The target is the redox-sensing transcriptional repressor Rex from Actinomycetota: MAGVQHSDATAPTSRAHRTIPDATIARLPLYLRALSGFAEHGLATVSSGELADASGVNPAQLRKDLSHLGSYGTRGVGYDVAILRTKIGAQIGSTLQWSVVIVGMGNLGTALASYSGYAGRGFRVAALVDASDVLIGQRVRLEGNDPEELTITGDAGLAEAVREAQPVVGIITTPAEPAQSVCDRLVAAGVTSILNFAPTVLQVPEGVVVRTVDLGQELQILAYHQQHAVRPEGTADPSAGVDLGGTDGSPQQPGDPVHDGHHHSDVPTDDSVASSIEAPPGRREEVLQ

The starting design is a 63-residue minibinder: SERNRIEMIIYAAIYAFLEQMYKKVKKRVEKGEGSEESEQMLELLEELMEVAEEIYRELEEAQ

Predicted starting complex, target first:
């Protein structure tokens, strides 16, 4: 289920939840990205036509969507870019979505935090936690997330972050040794759904669900599915489904265009990607930090 | 369902991990440290990302 959240929930004073159509929610990240581009170019206002064009939707759809947020623009002037960015950002953060709290800000935790698909797919990163004094206090930009920047905190802020983020999934990306302690603190803070990437089995009380993920094994499963596809190798055209979607009607994304951004000018000398890339489980993330 | 949303998070994590690996290999290639094996790894990582994204999308549509 795509996440649906009410506007204003990012403020401590959230009060009423609005029912905004799922399709409108799904388009909000497109509008936010476009508005950020306009702000970057110094535009203070934007017409519905300009915003719709930049977002890939028609103006009538855009106006209908924004009316669900209480944003109607000013005839002859359009929308205030800064105000609309704030409203859309607040709505994305307040839409009822699954939130995640990430504990362990090594390479995997950082990659998960930075994955912009969360904002567009009904997930929101609510907090970033690590025990390392080197990392605590660092700011992490989370494009498309609300907020778009989070500061890595120590354990002291965990309980409040979890309480404010419900419904929430706790994600553990620490080494094995601290994982059970982190799990216990997440449970004590009220988390009942845990996604564990650490290479250890966690013990939890009744009512708490833990899913342990071995990324190496998951990659092998993906490679198995790719090998059993009958589709052309490596072509990412707009209409093509991937192997597992062999029912050709699934992917609608104009997908991953095969766009040559000078890829071959940068041939790597690394003969084994794993040698310079943190293997998923059991590695110390900090190897490349 | 809650179970489907957990699976979606898992595949988002897989995609994010693959993308991180891709960016690191590509960065080394940009520094002139690449090889034929590095290019093959980039292609494999792209294919795996496409598979992970499709699975994610199927889970999303099943909601």
């Amino acid at each position: 289920m795509a996440g649906v959240q009410h506007s204003d929930a990012t403020a401590p004073t959230s009060r009423a939840h609005r029912t905004i159509p799922d399709a409108t929610i799904a388009r909000l990240p497109l509008y936010l990205r476009a508005l950020s581009g306009f702000a970057e170019h110094g535009l203070a206002t934007v017409s519905s036509g300009e915003l719709a064009d930049a977002s890939g939707v028609n103006p009538a759809q855009l106006r209908k969507d924004l009316s669900h947020l209480g944003s109607y623009g000013t005839r002859g002037v359009g929308y205030d870019v800064a105000i609309l960015r704030t409203k859309i950002g607040a709505q994305i953060g307040s839409t009822l979505q699954w939130s995640v709290v990430i504990v362990g800000m090594g390479n995997l935790g950082t990659a998960l935090a930075s994955y912009s698909g969360y904002a567009g797919r009904g997930f929101r990163v609510a907090a970033l936690v690590d025990a390392s004094d080197v990392l605590i206090g660092q700011r992490v930009r989370l494009e498309g997330n609300d907020p778009e920047e989070l500061t890595i905190t120590g354990d002291a802020g965990l309980a409040e972050a979890v309480r404010e983020a419900q419904p929430v999934v706790g994600i553990i990306t620490t080494p094995a040794e601290p994982a059970q302690s982190v799990c216990d603190r997440l449970v004590a803070a009220g988390v009942t759904s845990i996604l564990n990437f650490a290479p250890t089995v966690l013990q939890v009380p009744e009512g708490v669900v833990v899913r342990t993920v071995d990324l190496g094994q998951e990659l092998q499963i993906l490679a198995y599915h790719q090998q059993h596809a009958v589709r052309p190798e490596g072509t990412a055209d707009p209409s093509a489904g991937v192997d597992l979607g062999g029912t050709d009607g699934s992917p609608q994304q104009p997908g991953d265009p095969v766009h040559d951004g000078h890829h071959h000018s940068d041939v790597p000398t690394d003969d084994s990607v794993a040698s310079s890339i943190e293997a998923p489980p059991g590695r110390r993330e900090e190897v490349l930090q | 369902s809650e179970r489907n949303r957990i699976e979606m998070i898992i595949y988002a994590a897989i995609y994010a991990f693959l993308e991180q690996m891709y960016k690191k290999v590509k960065k080394r290639v940009e520094k002139g440290e690449g090889s034929e094996e590095s290019e093959q790894m980039l292609e494999l990582l792209e294919e795996l990302m496409e598979v992970a994204e499709e699975i994610y999308r199927e889970l999303e549509e099943a909601q």

The site on Rex includes strand residues such as Trp98, Val100, Phe123, Val169, Leu195 and Arg211, helical residues such as Leu112, Leu215, Leu219 and Gln226, and loops carrying Tyr115, Arg121 and Phe197. All structures and binding outcomes here are predicted from models, not measured. Each mutant is built on the best design so far, the incumbent, and compared with it. The first incumbent is the starting design, which has no reliably modeled position on Rex.

Is the mutant with Arg5Ile, Ile55Met and Tyr56Phe a gain or a loss for binding, in your view? A predicted gain, and it becomes the incumbent. The binder now settles into a definite position. Ile5, on its first helix, lies against Rex's Trp98 and Gly122, while Phe56, on its second, meets Arg121 and Phe123. Met55 finds no lasting partner. Nonpolar side chains plausibly suit this aromatic patch, though the three replacements share the credit.

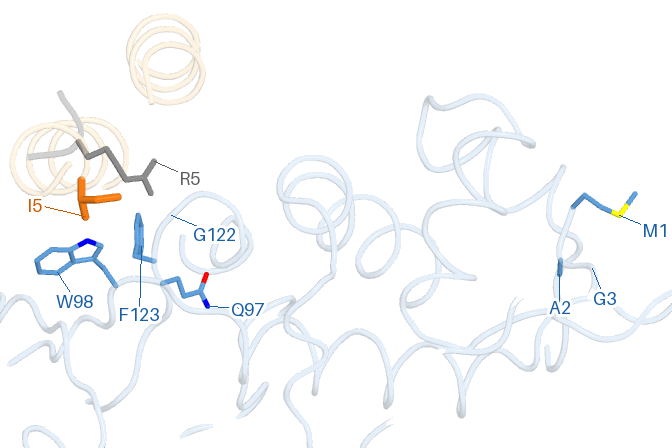
Arg5Ile beside Rex's Trp98, Gly122 and Phe123, with the old side chain gray, the new one orange and target residues blue. The close-ups each come from a single predicted structure, whose polar contacts are dashed; only those that persist from model to model count as bonds in the text.

What is the expected effect of Ile5Tyr, Ile10Trp and Glu47Tyr? They are expected to diminish binding greatly, so the incumbent stays. The binder no longer docks convincingly. Ile5 had touched Rex's Trp98, Ile10 had rested on Leu195, Arg211 and Val213, and Glu47, on the second helix, had hydrogen-bonded to Gln226. Large rings may not fit these places, but no single one can be blamed.

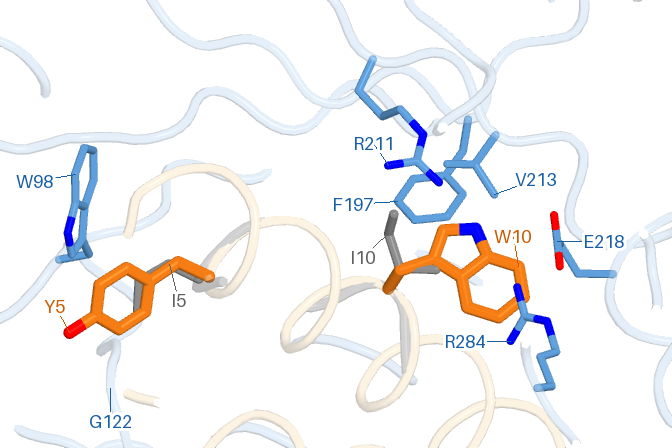
Ile10Trp and Ile5Tyr, laid onto the earlier pose, near Rex's Trp98, Arg211 and Val213.

Would Ile9Met with Tyr11Glu mature affinity? No, predicted affinity erodes sharply, and the pair is dropped. Again no dependable complex emerges. In the incumbent, Ile9 sits among Rex's Val100, Phe123, Val169 and Leu195, and Tyr11 leans on Arg284. Flexible methionine may fill that hydrophobic cluster poorly, or losing the tyrosine ring may be the trouble.

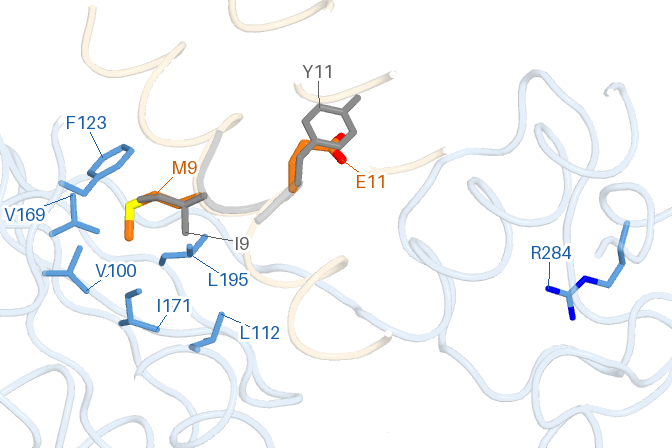
Ile9Met and Tyr11Glu with Rex's Val100, Phe123, Val169, Leu195 and Arg284.

Is binding lower or higher after Met21Glu and Leu44Arg? Higher, by prediction, and both are carried forward. Neither old side chain held on to Rex, and Glu21 does not either, but Arg44 reaches from the second helix to hydrogen-bond with the target's Gln226. The binder shifts, bringing its Ile14 against Glu218 and its Val51 against Gln226. The new bond may help, as may trading two greasy side chains for charged ones.

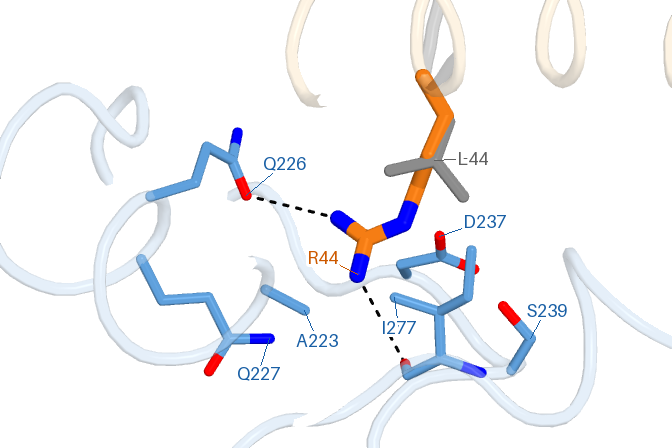
Leu44Arg, with the old binder laid onto the new pose, near Rex's Ala223, Gln226 and Gln227.

Would the Glu61Ala mutant bind better or worse than the incumbent? Neither; it is modeled as about the same and is not kept. Position 61, near the end of the second helix, has no regular contact with Rex as either residue, which fits the flat result despite some movement of the binder.

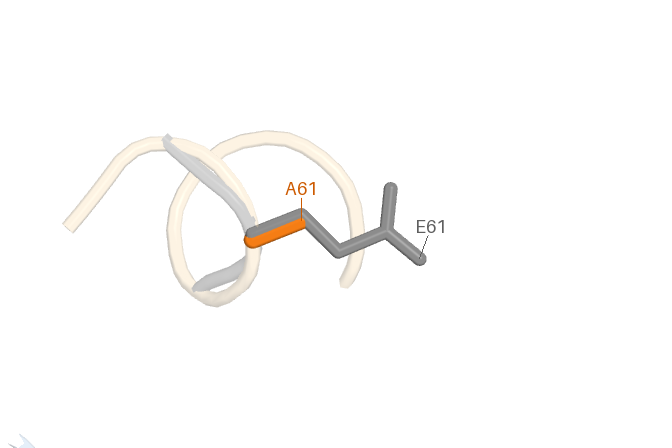
Glu61Ala, with the old binder laid onto the new pose and no target residue close enough to draw.

True or false: Ala13Ser with Glu61Ala strengthens binding. False; predicted binding weakens, and the incumbent stands. Since Glu61Ala alone made little difference, suspicion falls on the serine. It touches Rex's Leu112 and Phe197 just as alanine did, but a hydroxyl is probably costly to bury between nonpolar neighbors. The binder also moves, gaining contacts with Phe123 and Leu108 while losing the Arg44 bond to Gln226 and Glu60's contact with Arg121.

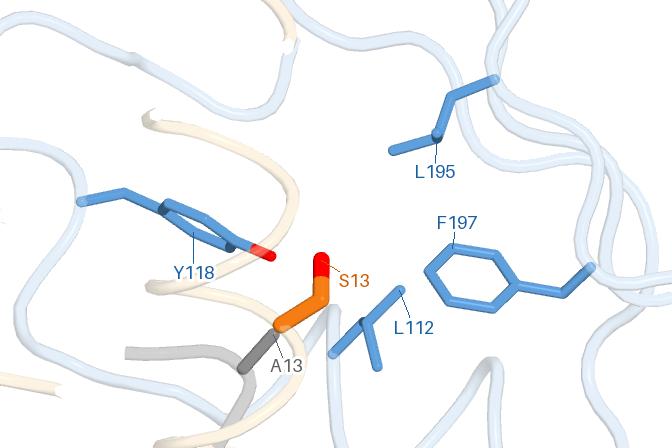
Ala13Ser among Rex's Leu112, Tyr118, Leu195 and Phe197.

Do you take Glu7Asn with Phe56Tyr for a gain or a loss? In the model it is a wash, so neither is adopted. At binder position 7, a salt bridge to Rex's Arg211 becomes a hydrogen bond. Tyr56 keeps the contact with Phe123 but gives up Arg121. Elsewhere, Met55 picks up the target's Arg231, while Ala13 leaves Leu112 and Phe17 leaves Leu215. Both replacements may be tolerable, or their effects may cancel.

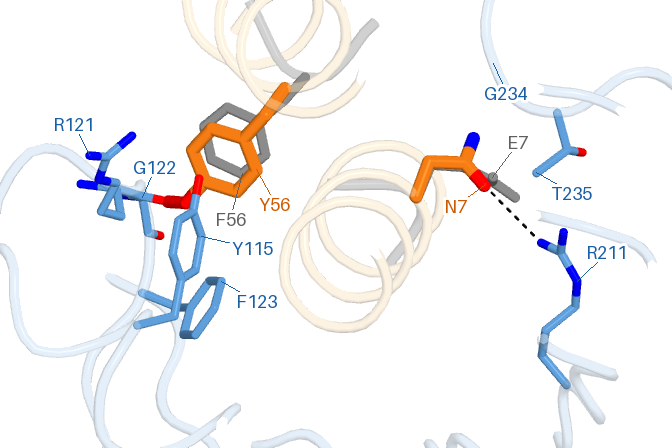
Phe56Tyr and Glu7Asn with Rex's Arg121, Phe123 and Arg211.

In short, what should Met8Gln do to binding? It is expected to diminish it, and methionine stays. Both side chains only graze Rex's Arg121 and Phe123 from the first helix, and although the binder shifts, the contacts do not explain the loss. Perhaps a polar amide is a poorer neighbor for the phenylalanine ring.

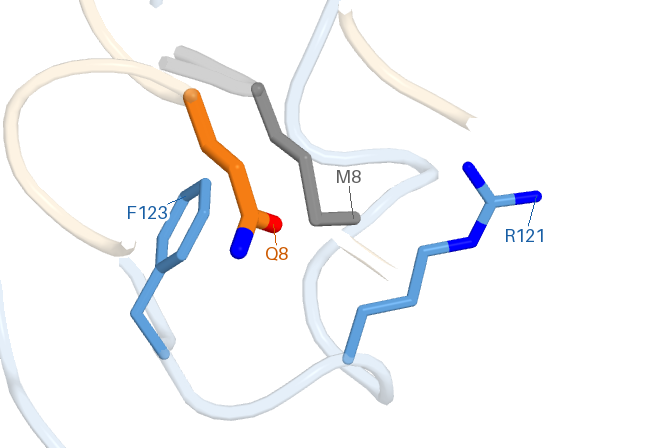
Met8Gln next to Rex's Arg121 and Phe123.

Does Val25Leu count as an affinity-maturing change? No, computed affinity stays flat, and valine is retained. Neither residue engages Rex from this spot late in the first helix. A shift brings the binder's Ile5 onto Phe123 and Ile6 onto Val169, but breaks the hydrogen bond from Glu47 to Gln226, possibly an even trade.

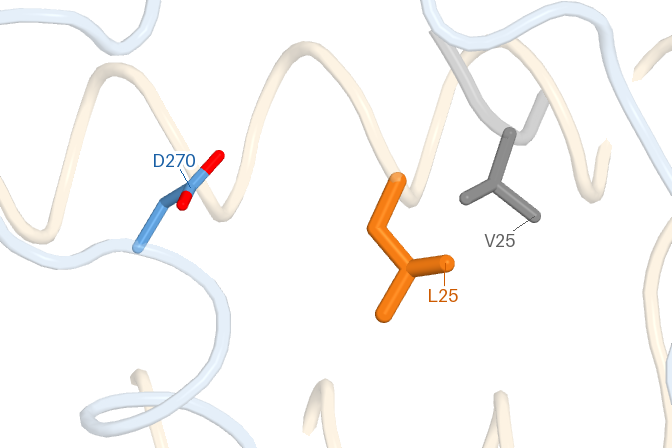
Val25Leu with Rex's Asp270.

After Arg3Ile, Ile14Leu and Val51Gly, is binding lower or higher? Higher in the model, making this the new incumbent. Where Ile14 touched only Rex's Glu218, Leu14 reaches Leu215, Glu218 and Leu219. Gly51 merely brushes Leu222 and Gln226, which valine had pressed against, and position 3 remains out of contact. As the binder resettles, the earlier bonds from Arg44 and Glu47 to Gln226 give way to a backbone hydrogen bond between Glu47 and Gln226. Leucine's broader hydrophobic fit is an appealing explanation, but it is not tested alone.

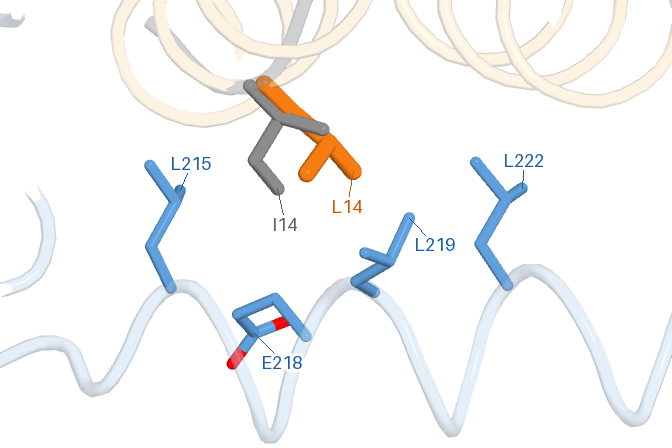
Ile14Leu against Rex's Leu215, Glu218, Leu219 and Leu222.

Would Gln20Trp bind Rex better or worse than the incumbent? Worse, according to the prediction, so it is set aside. Gln20, on the first helix, hydrogen-bonds to the backbone of Rex's Asn107 and rests on Ala111. Tryptophan simply lies against Asn107. Losing the bond likely costs more than the ring offers, even with the binder's Ile5 moving onto Phe123.

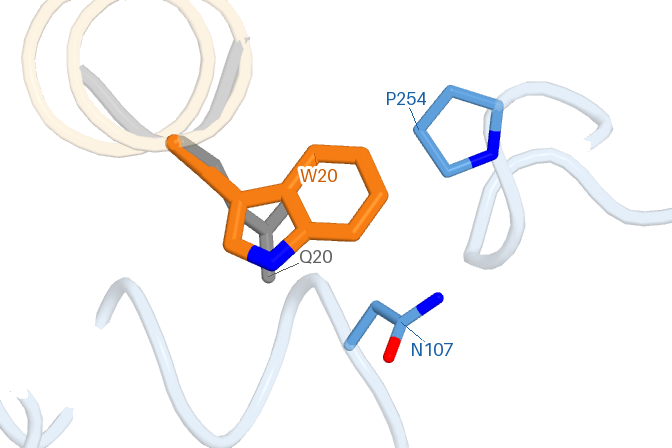
Gln20Trp, with the old binder laid onto the new pose, near Rex's Asn107 and Pro254.

True or false: Ile3Glu with Phe17Ala strengthens binding. True, modeled binding improves, and both join the incumbent. Position 3 still has no steady partner. Phe17 only skimmed Rex's Leu108, Leu215 and Leu219, and Ala17 similarly skims Leu108, Leu215 and Leu244. These contacts leave the gain unexplained. Removing a bulky ring may let the helix seat better, or glutamate may suit an exposed position.

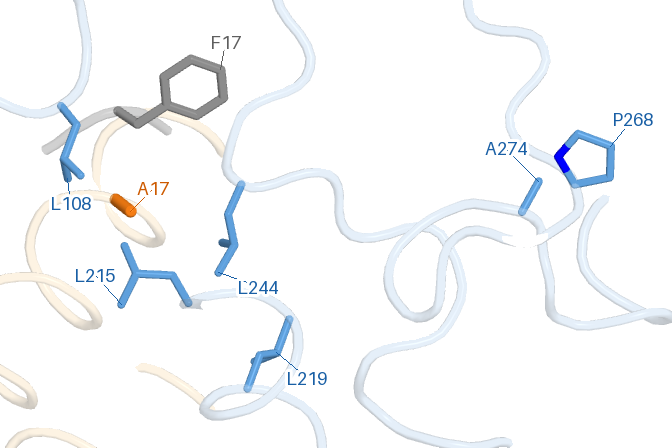
Phe17Ala with Rex's Leu108, Leu215, Leu219 and Leu244.

Would you call Glu2Gln, Ala13Ile and Leu48Gly together a gain or a loss? A large predicted loss, and all are discarded. The model can no longer place the binder with confidence. Glu2 had touched Rex's Trp98 and hydrogen-bonded to Ser193, Ala13 had nestled against Leu112 and Phe197, and Leu48 had covered Leu219 and Ala223. Isoleucine may overfill the space at 13, while glycine strips away a hydrophobic contact and can loosen the second helix. Their shares cannot be separated.

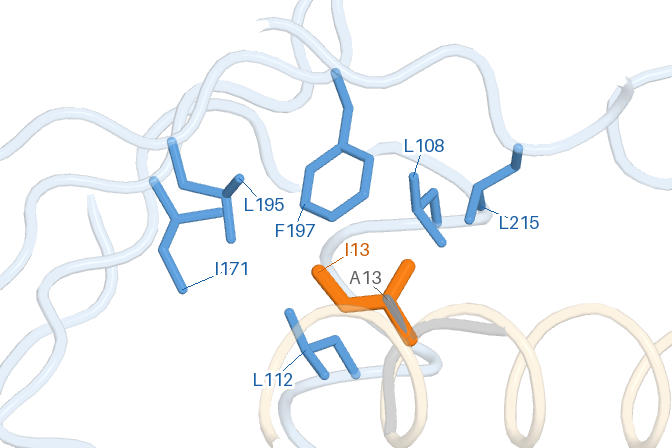
Ala13Ile, laid onto the earlier pose, among Rex's Leu112, Phe197 and Leu215.

What effect do you expect from Glu2Pro and Ile10Leu? They are predicted to diminish binding severely, leaving the incumbent in place. Pro2 still touches Rex's Trp98 but forfeits the bond to Ser193. Leu10 keeps Val213 and Glu218 yet loses Leu195 and Arg211. In the shifted complex, the binder's Ile9 also leaves Val100, and Phe56 leaves Tyr118. Either replacement could be loosening the first helix's hold on the strands.

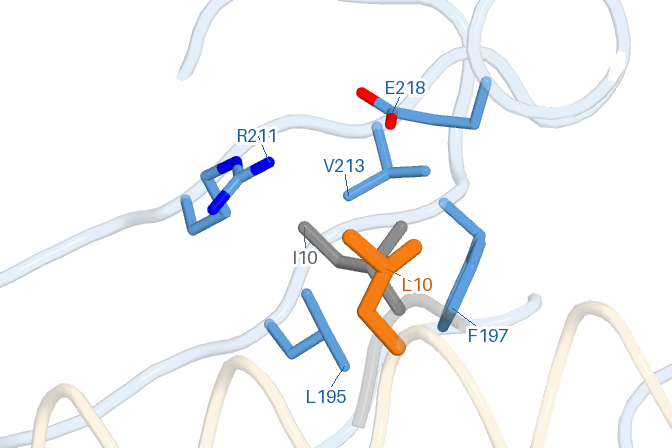
Ile10Leu with Rex's Leu195, Arg211, Val213 and Glu218.

Would Ile9Leu mature affinity? Yes, predicted affinity rises, and the replacement is kept. Leu9 retains Rex's Val100, Phe123 and Val169 while giving up Leu195. The binder adjusts so that Ile5 and Met8 both settle on Phe123, although Phe56 loses Tyr118. Leucine's branching may seat the helix better here. Since methionine appeared in a much poorer mutant, shape may matter as well as hydrophobicity.

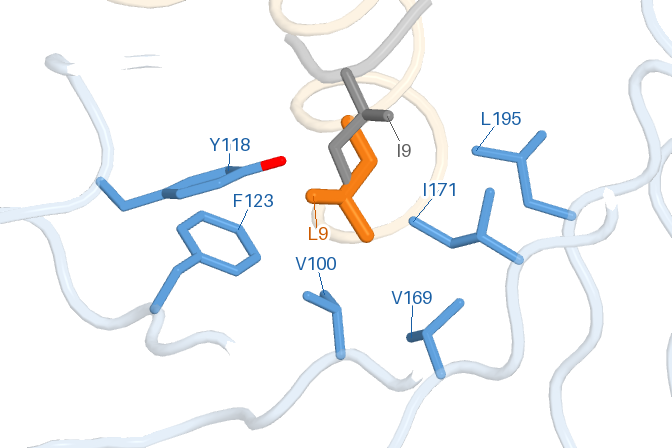
Ile9Leu among Rex's Val100, Phe123, Val169 and Leu195.

This mutant is the best design overall, with a confidently modeled interface and far better predicted binding than the start. It carries Arg3Glu, Arg5Ile, Ile9Leu, Ile14Leu, Phe17Ala, Met21Glu, Leu44Arg, Val51Gly, Ile55Met and Tyr56Phe: SEENIIEMLIYAALYAALEQEYKKVKKRVEKGEGSEESEQMLERLEELMEGAEEMFRELEEAQ

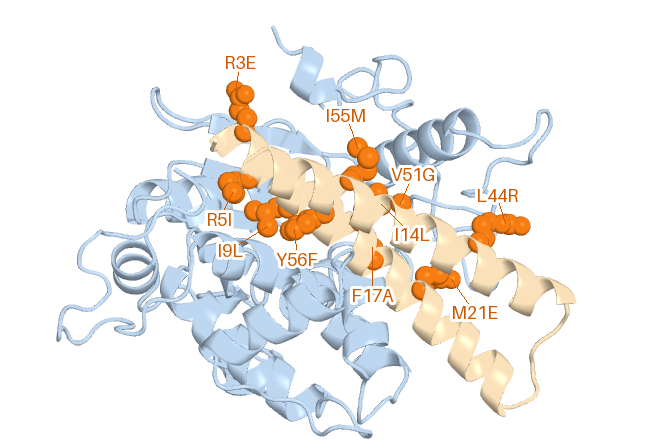
The final complex, with Rex pale blue, the binder pale orange and side chains that differ from the start as orange spheres.

The predictions favor a first helix with a face of medium-sized nonpolar side chains. Ile5, Met8 and Leu9 gather around Rex's Phe123, Ile6 and Ile10 cover Leu195 and Arg211, and Leu14 meets the helix bearing Leu215 and Leu219. Position 13 appears to need a small, nonpolar alanine against Leu112 and Phe197, and alanine suffices at 17. From the second helix, Leu48 covers Leu219 and Ala223, and an aromatic ring at 56 meets Phe123.

Around that core, the models favor polar partners: the binder's Glu2 for Ser193, Gln20 for the Asn107 backbone, Arg44 for the Ala240 backbone, and Glu53 and Glu60 for Arg121. They argue against polar replacements at 8 and 13 and tryptophan at 20. More tentatively, since these came in combinations, they discourage large rings at 5 and 10, leucine at 10, methionine at 9, bulk at 13, proline at 2 and glycine at 48. The replacements tried at 25 and 61, which lack steady contact with Rex, offer no predicted advantage.